The target is the middle component of a three-component ABC system from Xanthomonadaceae.

Target sequence: MVYNPSLGAYLLWCADRGYFSEVSEGMPIPLAYLVLPLALHWQSRKIGISTNKPSGLTMFAAKLGEHQEDLLAVHQRALALRELSLASISLACATRLMAIDPGAAKVLPLEANKLPKPSESIQKLGALCEKFGTWFARLPPEQVGSVLRIEF

Starting binder, a minibinder of 84 residues: MSKEELIKYLEKFLKRNLPQLKELIEIGGGDQTEDEMDLFVILVISAFANSDPEFANAVYSGGDENIEIAKKVVRKQVEKELKQ

Computed backbone of the complex, before any changes:
């Protein structure tokens, strides 16, 4: 598998910004590992785009679970993409999009108002990840895992 | 600052900061598609702009034209380092 952490770094930053916008705290690191499995999967992406922000993670998971194998596969995808997620966090930190708070086990989104705009398609995917971040923030991290059928 | 002056400034900046650029290239991976390279380049520009106010002013004071010049200069240096 050839992996490219640049896209992952951008998407994780967007999700972290969404999380921060809801609770004024950085996203717990375990939740960062769920962003790419959802954003880089065609069906999860389609459902995420079509699910309004107020509807929340529970509605998203219910829609994803209409095809039971898609919801059950989220954990397997998170495991398969673990290296990509780690490299993406590392690149996001190295490029100062995020900072790790090791005491709290969270990633804090940094101001990157000088980031040149990526392509429109990448911006749309970033907006989806920002929405995922807002949804994660509305639930305790354990409940995010149970809703998405993830074992931490 | 003229376009020629901006290019020379950016080339000198990248040479001076080559170790930091090499670290980012190592983290960001090897060969990339055109679209992935585009994204990596804007991440590099953002990293330098957030850490160096002079770099930020040079790239952002002239609007989209200076940003596009910065993308080309940074990309050229990244491609050079990937061939080594």
């Amino acid at each position: 598998m050839v992996y490219n952490p640049s896209l992952g770094a951008y998407l994780l930053w967007c999700a972290d910004r969404g999380y921060f916008s809801e609770v004024s705290e950085g996203m717990p690191i375990p939740l960062a590992y769920l962003v790419l499995p959802l954003a880089l999967h065609w069906q999860s992406r389609k459902i995420g785009i079509s699910t309004n922000k107020p509807s929340g993670l529970t509605m998203f998971a219910a829609k994803l679970g209409e095809h039971q194998e898609d919801l059950l596969a989220v954990h397997q995808r998170a495991l398969a993409l673990r290296e990509l997620s780690l490299a993406s966090i590392s690149l996001a930190c190295a490029t100062r999009l995020m900072a790790i708070d090791p005491g709290a086990a969270k990633v804090l989104p940094l101001e990157a108002n000088k980031l040149p705009k990526p392509s429109e398609s990448i911006q749309k995917l970033g907006a989806l990840c920002e929405k995922f971040g807002t949804w994660f923030a509305r639930l305790p991290p354990e409940q995010v895992g149970s809703v998405l059928r993830i074992e931490f | 600052m003229s376009k020629e002056e901006l290019i020379k400034y950016l080339e000198k900046f990248l040479k001076r900061n080559l170790p930091q650029l090499k670290e980012l290239i190592e983290i960001g991976g090897g060969d990339q598609t055109e679209d992935e390279m585009d994204l990596f380049v804007i991440l590099v520009i953002s990293a330098f702009a957030n850490s160096d106010p002079e770099f930020a002013n040079a790239v952002y004071s002239g609007g989209d034209e200076n940003i596009e010049i910065a993308k080309k200069v940074v990309r050229k240096q990244v491609e050079k380092e990937l061939k080594q």

Nothing here was measured: the structures are computer models, and whether a change helped was judged from those models and the scores of their interfaces.

## Round 1: Ile45 and Tyr60

The first replacements, p.Ile45Met + p.Tyr60Phe, were made in the starting design. On the binder's second helix, Ile45 rested against the target's Pro116. On the third, Tyr60 lay against the target's Lys114 and hydrogen-bonded to its backbone.

The pair was predicted to be neutral, and the starting design stayed the best so far. Met45 only grazed Pro116, while Phe60 lost the hydrogen bond but covered both Lys114 and Pro116. Phe keeps the aromatic ring of Tyr, which may be why losing the hydroxyl cost so little.

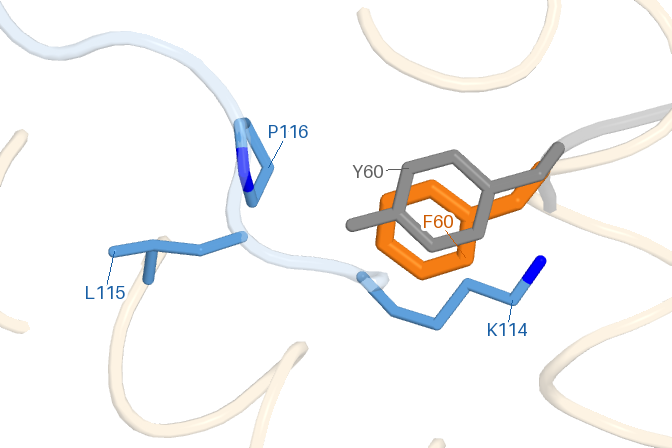
p.Tyr60Phe beside the target's Lys114, Leu115 and Pro116, with the old side chain in gray, the new one in orange and the target's residues in blue. Only one of the repeated predictions is pictured each time, with dashes for its possible hydrogen bonds; the discussion ignores those that don't recur across predictions.

## Round 2: Leu39 and Ile45

Next came p.Leu39Glu + p.Ile45Met, again in the starting design. Leu39, on helix 2, sat against the target's Ser6, Leu7 and Tyr10; Ile45 touched Pro116 as before.

This version ranked far worse by the model and was dropped. The prediction settled on no reliable placement for the binder, so no new contacts can be described. Met45 had been part of a neutral pair, which points toward Glu39: a negative charge probably fits poorly where Leu7 and Tyr10 had met a greasy side chain.

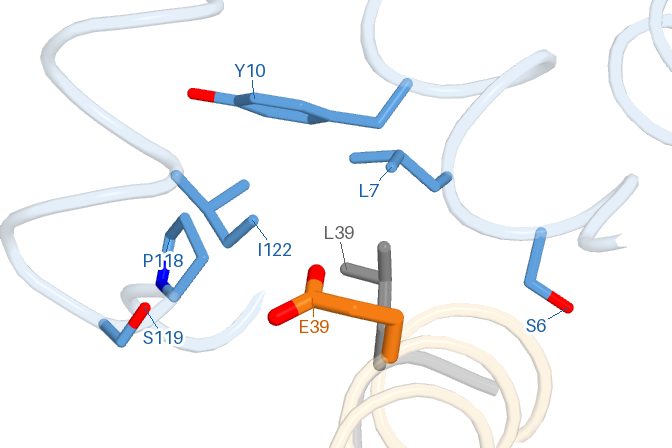
p.Leu39Glu, shown with the target's Ser6, Leu7, Tyr10, Pro118, Ser119 and Ile122.

## Round 3: Ser46

A single replacement followed, p.Ser46Asn. Ser46, also on helix 2, had touched only the target's Leu115.

The new design scored far above the old one and became the best design so far. Asn46 kept Leu115 and added a hydrogen bond to the backbone of the target's Thr95. Elsewhere, Gln32 now reached Asn4, Asp35 reached Ile122 and Asn50 reached Arg96, although Ile45 lost Pro116 and Tyr60 its hydrogen bond. The longer, polar amide side chain likely accounts for the new bond to Thr95.

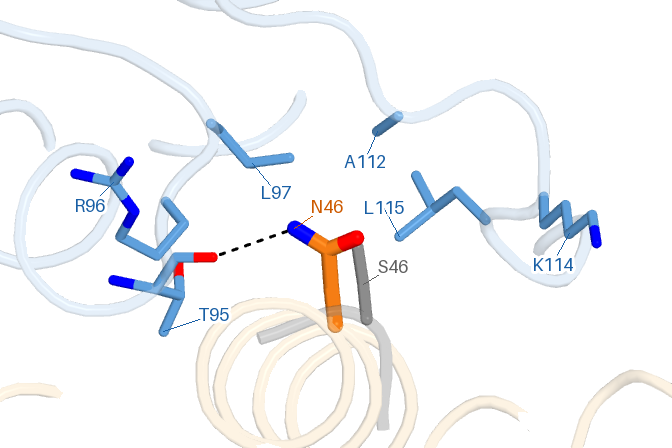
p.Ser46Asn, shown with the target's Thr95, Arg96, Leu97, Ala112, Lys114 and Leu115.

## Round 4: Phe40

With Asn46 in place, p.Phe40His was tried alone. Phe40, on helix 2, had only marginal contact with the target's Ser6 and Leu91.

The change made the binder less likely to bind, by the model, and was not kept. His40 actually sat more firmly against Ser6, but Leu24 lost Thr95 and Gln32 lost Asn4. The direct contacts at position 40 do not explain the drop; perhaps the loss of a large, greasy side chain mattered more.

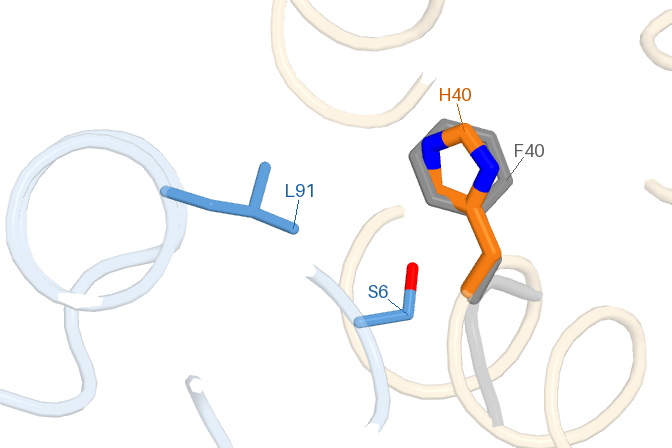
p.Phe40His, shown with the target's Ser6 and Leu91.

## Round 5: Phe40 and Asn50

The same position changed again in p.Phe40Asn + p.Asn50Arg. Phe40 still grazed Ser6 and Leu91, while Asn50, further along helix 2, lay against the target's Arg96.

The modelled interaction became far weaker, and the best design so far was unchanged. This happened despite new polar contacts: Asn40 hydrogen-bonded to Ser6, and Arg50 bonded to the backbone of Glu111 while still touching Arg96. Setting one positive charge beside another is a plausible cost, but the pair cannot be separated.

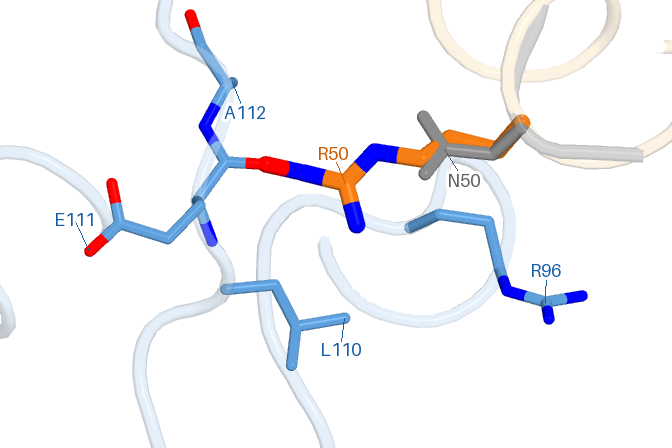
p.Asn50Arg, shown with the target's Arg96, Leu110, Glu111 and Ala112.

## Round 6: Asn46 and Tyr60

Here p.Asn46Asp + p.Tyr60Phe altered the recently introduced Asn46, with its hydrogen bond to the Thr95 backbone and its contact with Leu115. Tyr60 was touching Lys114.

Together they were predicted to be strongly deleterious, and Asn46 and Tyr60 were retained. Asp46 still met Leu115 but no longer bonded to Thr95; Phe60 covered Lys114 and Pro116, as it had in the first round. Asp is close to Asn in size but swaps the neutral amide for a negative charge, a likely reason for the lost bond. That makes Asp46 the stronger suspect, though not a proven one.

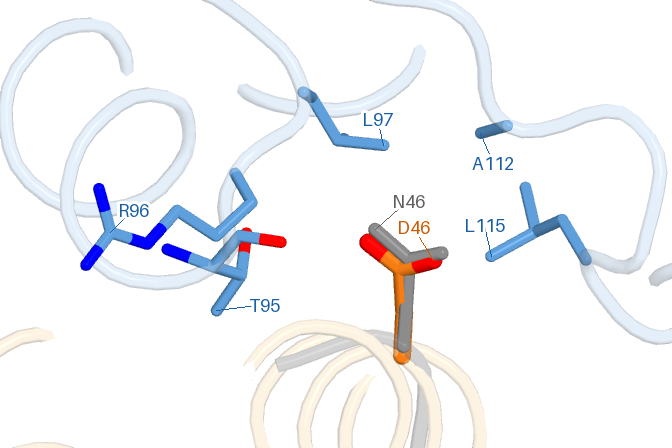
p.Asn46Asp, shown with the target's Thr95, Arg96, Leu97, Ala112 and Leu115.

## Round 7: Ile27 and Asp31

The next pair was p.Ile27Leu + p.Asp31Pro. Ile27, near the end of helix 1, lay against the target's Ser90 and Leu91; Asp31, in the following loop, just brushed Asn4.

This design ranked better and became the best design so far. Yet Leu27 had only light contact with Pro5, Ser90, Leu91 and Ala94, and Pro31 still merely brushed Asn4. Leu24 also lost Thr95, and Gln32 lost Asn4. The contacts do not explain the gain, nor show which replacement brought it.

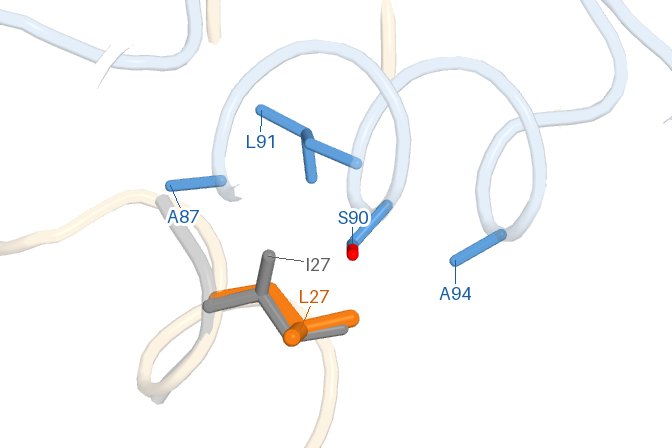
p.Ile27Leu, shown with the target's Ala87, Ser90, Leu91 and Ala94.

## Round 8: Gly30 and Glu36

Two isoleucines arrived in p.Gly30Ile + p.Glu36Ile. Gly30, in the loop, made slight contact with Asn4, and Glu36, at the start of helix 2, rested against the same target residue.

The double change scored above its parent and was carried forward. Ile30 touched Asn4 as lightly as Gly30 had, whereas Ile36 kept Asn4 and added Leu7. Gln32 gained hydrogen bonds to Asn4 and to the backbone of Tyr3, and Leu27 settled against Leu91; Asp35, Leu39 and Leu43 each lost one contact. A greasy side chain in place of a charged one probably suits Leu7, but credit still belongs to the pair.

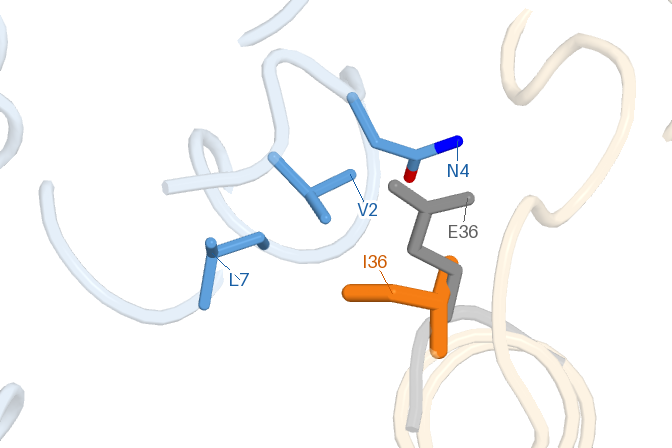
p.Glu36Ile, shown with the target's Val2, Asn4 and Leu7.

## Round 9: Gly28

In p.Gly28Glu, a residue with no side chain gave way to a long, charged one. Gly28, at the end of helix 1, had used its backbone to hydrogen-bond to the target's Asn4.

The outcome was about level, so Gly28 stayed. Glu28 kept that backbone bond, touched Asn4 and Ser6, and hydrogen-bonded to both the side chain and the backbone of Ser6. Meanwhile Gln32 lost its side-chain bonds to Asn4 and the Tyr3 backbone, a trade that may have cancelled the benefit.

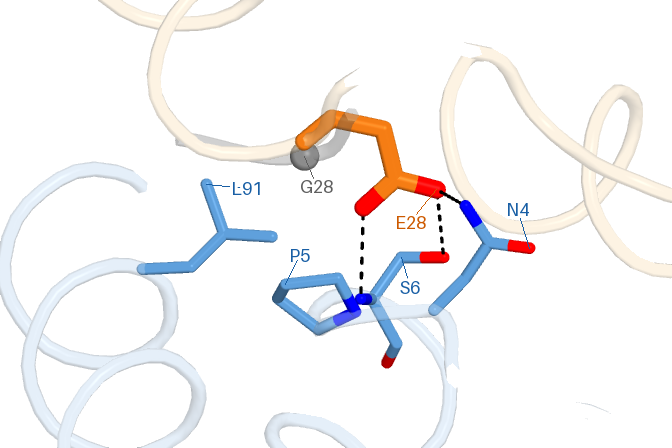
p.Gly28Glu, shown with the target's Asn4, Pro5, Ser6 and Leu91.

## Round 10: Gly28 again

A smaller, uncharged side chain was tested at the same place with p.Gly28Asn. The starting point was again the Gly28 backbone bond to Asn4.

By the model, this too made little difference, and the best design so far stood. Asn28 hydrogen-bonded to Asn4, to Ser6 and to the Ser6 backbone, and also touched Leu91; Leu24 regained Thr95. Why so many added contacts brought no predicted gain is not clear from the model.

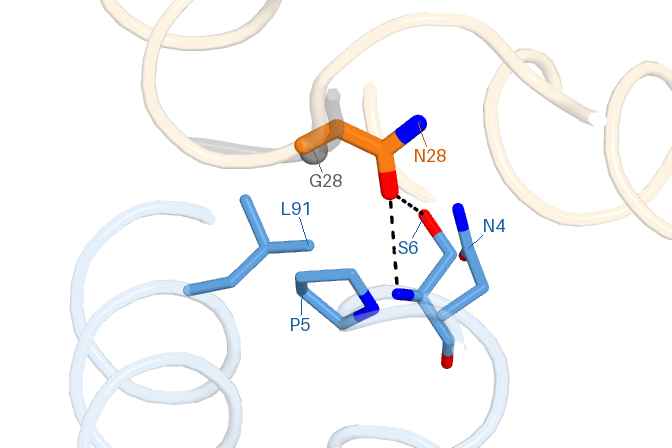
p.Gly28Asn, shown with the target's Asn4, Pro5, Ser6 and Leu91.

## Round 11: Leu39 and Leu43

Two neighbors on helix 2 changed in p.Leu39Phe + p.Leu43Glu. Leu39 was touching Ser6, Leu7, Tyr10 and Ile122 of the target, and Leu43 was touching Ser6, Thr95 and Leu97.

The pair was predicted to be highly deleterious and went no further. Phe39 met only Tyr10 and Pro118. Glu43 bonded to Ser6 and stayed near Thr95, but lost Leu97, and the hydrogen bonds from Gly28 and Gln32 vanished. The bulk of Phe and the charge of Glu may each have disturbed this greasy patch.

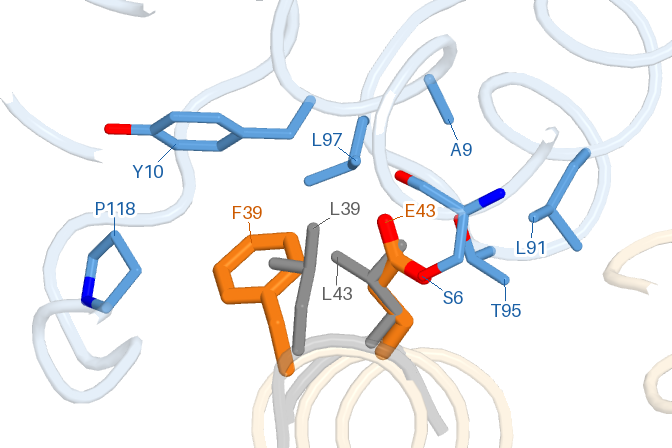
p.Leu39Phe + p.Leu43Glu, shown with the target's Ser6, Ala9, Tyr10, Leu91, Thr95, Leu97 and Pro118.

## Round 12: Phe40 and Leu43

Greasy side chains replaced greasy ones in p.Phe40Ile + p.Leu43Ile. Phe40 was just grazing Ser6, and Leu43 had its contacts with Ser6, Thr95 and Leu97.

The result ranked worse, leaving the best design so far as it was. Ile40 grazed Ser6 as before, while Ile43 lost Leu97, and Leu39 lost Ser6. Gly28 and Ile30 gained backbone hydrogen bonds that did not make up for this. Ile has the same size and polarity as Leu but a different shape, so fit may matter here, although the smaller side chain at position 40 could also be responsible.

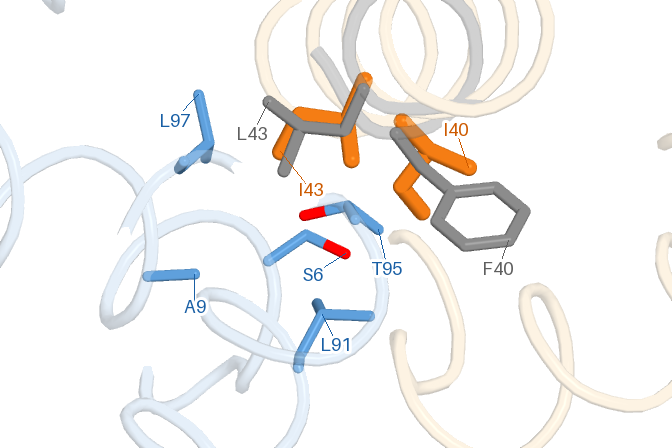
p.Phe40Ile + p.Leu43Ile, shown with the target's Ser6, Ala9, Leu91, Thr95 and Leu97.

## Round 13: Leu39 and Leu43 again

The same two leucines became more polar residues in p.Leu39Tyr + p.Leu43Ser. Their contacts were those already described: Ser6, Leu7, Tyr10 and Ile122 for Leu39; Ser6, Thr95 and Leu97 for Leu43.

Predicted binding fell sharply, and both leucines were kept. The model gave no dependable position for the binder, so the new contacts are unknown. Tyr adds bulk and a hydroxyl, while Ser removes most of the greasy surface; either could plausibly have done the damage.

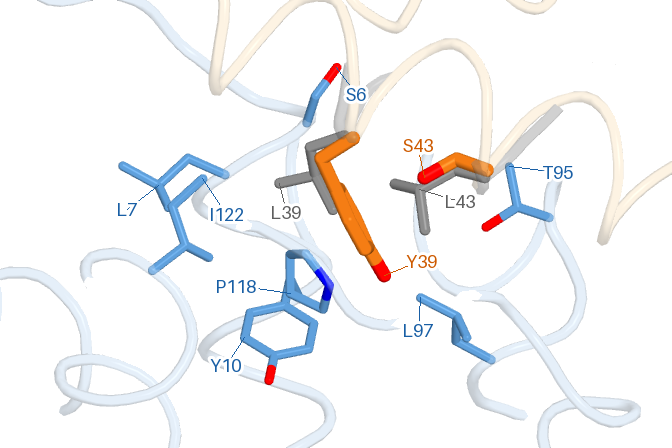
p.Leu39Tyr + p.Leu43Ser, shown with the target's Ser6, Leu7, Tyr10, Thr95, Leu97, Pro118 and Ile122.

## Round 14: Pro31 and Ile42

Attention moved to p.Pro31Tyr + p.Ile42Asp. Pro31 brushed Asn4 from the loop, while Ile42, on helix 2, lay against the target's Leu115, Pro116 and Pro118.

This version was less likely to bind, by the model, and was set aside. Tyr31 made only faint contact with Ser6. Asp42 held on to Pro116 alone, and the hydrogen bonds from Gly28 and Gln32 were lost. A charged side chain is likely a poor match for Leu115 and the prolines, though Tyr31 may have contributed.

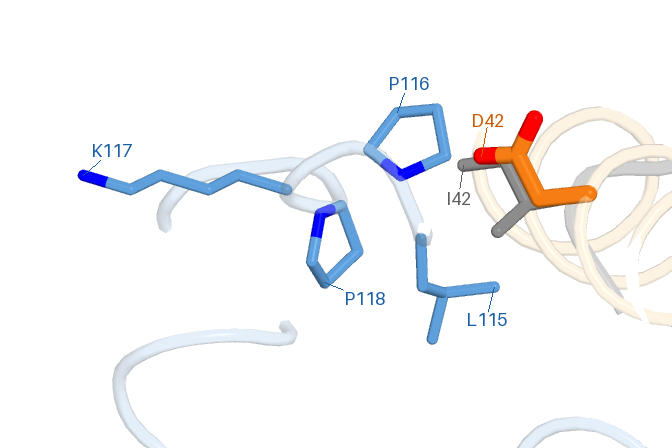
p.Ile42Asp, shown with the target's Leu115, Pro116, Lys117 and Pro118.

## Round 15: Ile42 and Leu43

A gentler pair, p.Ile42Val + p.Leu43Ile, kept both positions greasy. Ile42 was touching Leu115, Pro116 and Pro118; Leu43 was touching Ser6, Thr95 and Leu97.

Even so, the design scored below its parent and was not adopted. Val42 lost Pro118, whereas Ile43 held all three of its partners, and Leu24 and Phe40 each gained a contact. Val is smaller than Ile, which may explain the missing proline, but the modest contact changes leave much of the drop unexplained.

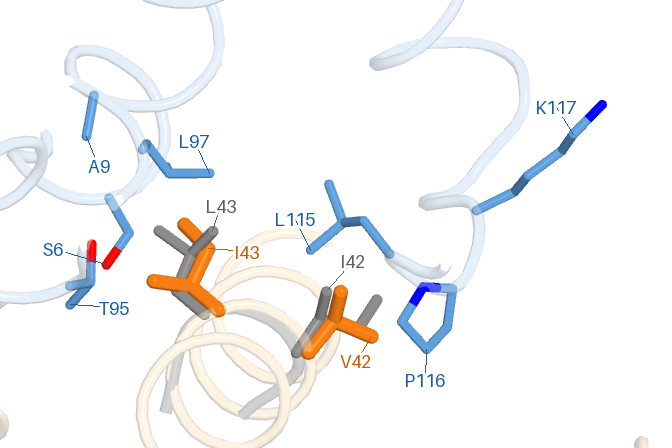
p.Ile42Val + p.Leu43Ile, shown with the target's Ser6, Ala9, Thr95, Leu97, Leu115, Pro116 and Lys117.

## Round 16: Tyr60

Position 60 was then changed by itself, with p.Tyr60Met. Tyr60 had been resting against the target's Lys114.

The model saw no real difference, and Tyr60 remained. Met60 still covered Lys114, although Leu39 lost Leu7 and Ile42 lost Pro118. A long, flexible, greasy side chain can apparently stand in for the aromatic ring against the lysine.

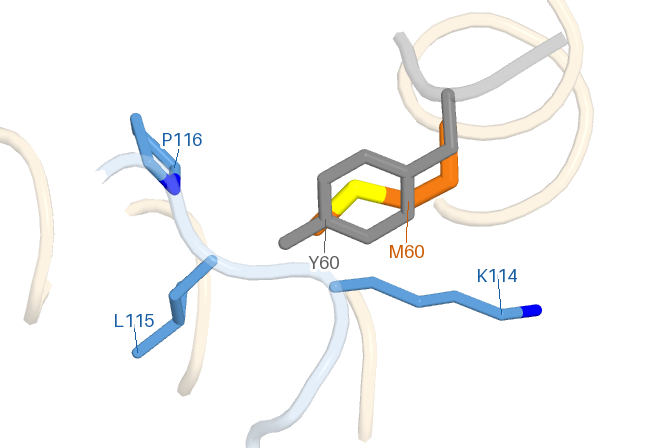
p.Tyr60Met, shown with the target's Lys114, Leu115 and Pro116.

## Round 17: Gly28 and Leu39

In p.Gly28Tyr + p.Leu39Val, Gly28 again began with its backbone bond to Asn4, and Leu39 with Ser6, Leu7, Tyr10 and Ile122.

The modelled interaction became much weaker, and neither replacement was carried forward. Tyr28 turned to Ser90, Leu91 and Ala94, bonding to the Ser90 backbone, but the bond to Asn4 was gone. Val39 kept Ser6 and Ile122 and lost Leu7 and Tyr10, as might be expected of a shorter side chain. The model does not show how much each change contributed.

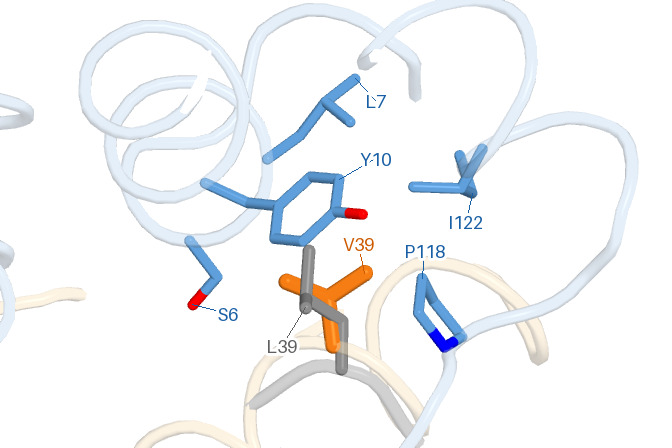
p.Leu39Val, shown with the target's Ser6, Leu7, Tyr10, Pro118 and Ile122.

## The best design overall

The best design was the one reached in round 8. It carries p.Ile27Leu + p.Gly30Ile + p.Asp31Pro + p.Glu36Ile + p.Ser46Asn and ranked far better than the starting design by the model.

Best design: MSKEELIKYLEKFLKRNLPQLKELIELGGIPQTEDIMDLFVILVINAFANSDPEFANAVYSGGDENIEIAKKVVRKQVEKELKQ

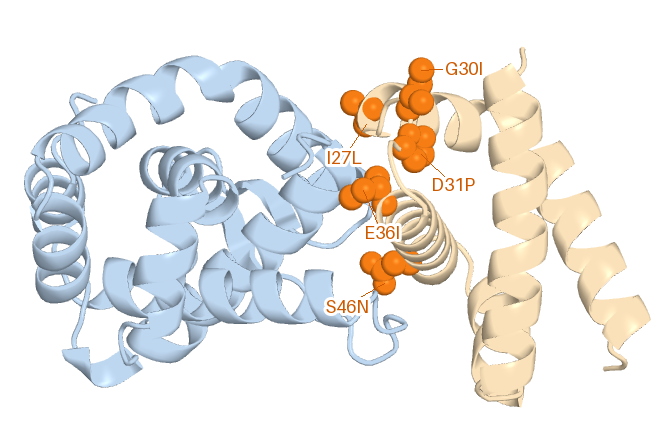
The whole modelled complex, with the target in pale blue, the binder in pale orange and the side chains that differ from the start as orange spheres.

## What this target wants from a binder

The predictions favor a greasy stripe along the binder's second helix. Leu39 faces the target's Ser6, Leu7, Tyr10 and Ile122; Leu43 faces Ser6, Thr95 and Leu97; Ile42 covers Leu115, Pro116 and Pro118. Every replacement tried at these positions ranked worse or far worse, including other greasy residues. All were made in pairs, however, so the cost of each is uncertain. Phe40 also looks worth keeping: His alone ranked worse there, despite the slight contact Phe makes with the target.

Among this greasy surface, one polar contact stands out. Asn46, bonding to the Thr95 backbone, brought a large predicted gain by itself, and Asp there is best avoided, with the caution that it was tried only alongside Phe60. Ile36, which reaches Leu7, is favored as part of a pair with Ile30, as are Leu27 and Pro31 together.

Other places are more forgiving. Position 28 accepted Gly, Glu or Asn with little predicted change, and position 60 accepted Tyr or Met over Lys114. The predictions also advise against charge at positions 39, 42 and 43, and suggest caution about placing Arg at position 50, beside the target's Arg96. Finally, added contacts were no guarantee of a better rank: several replacements gained hydrogen bonds and still ranked level or worse.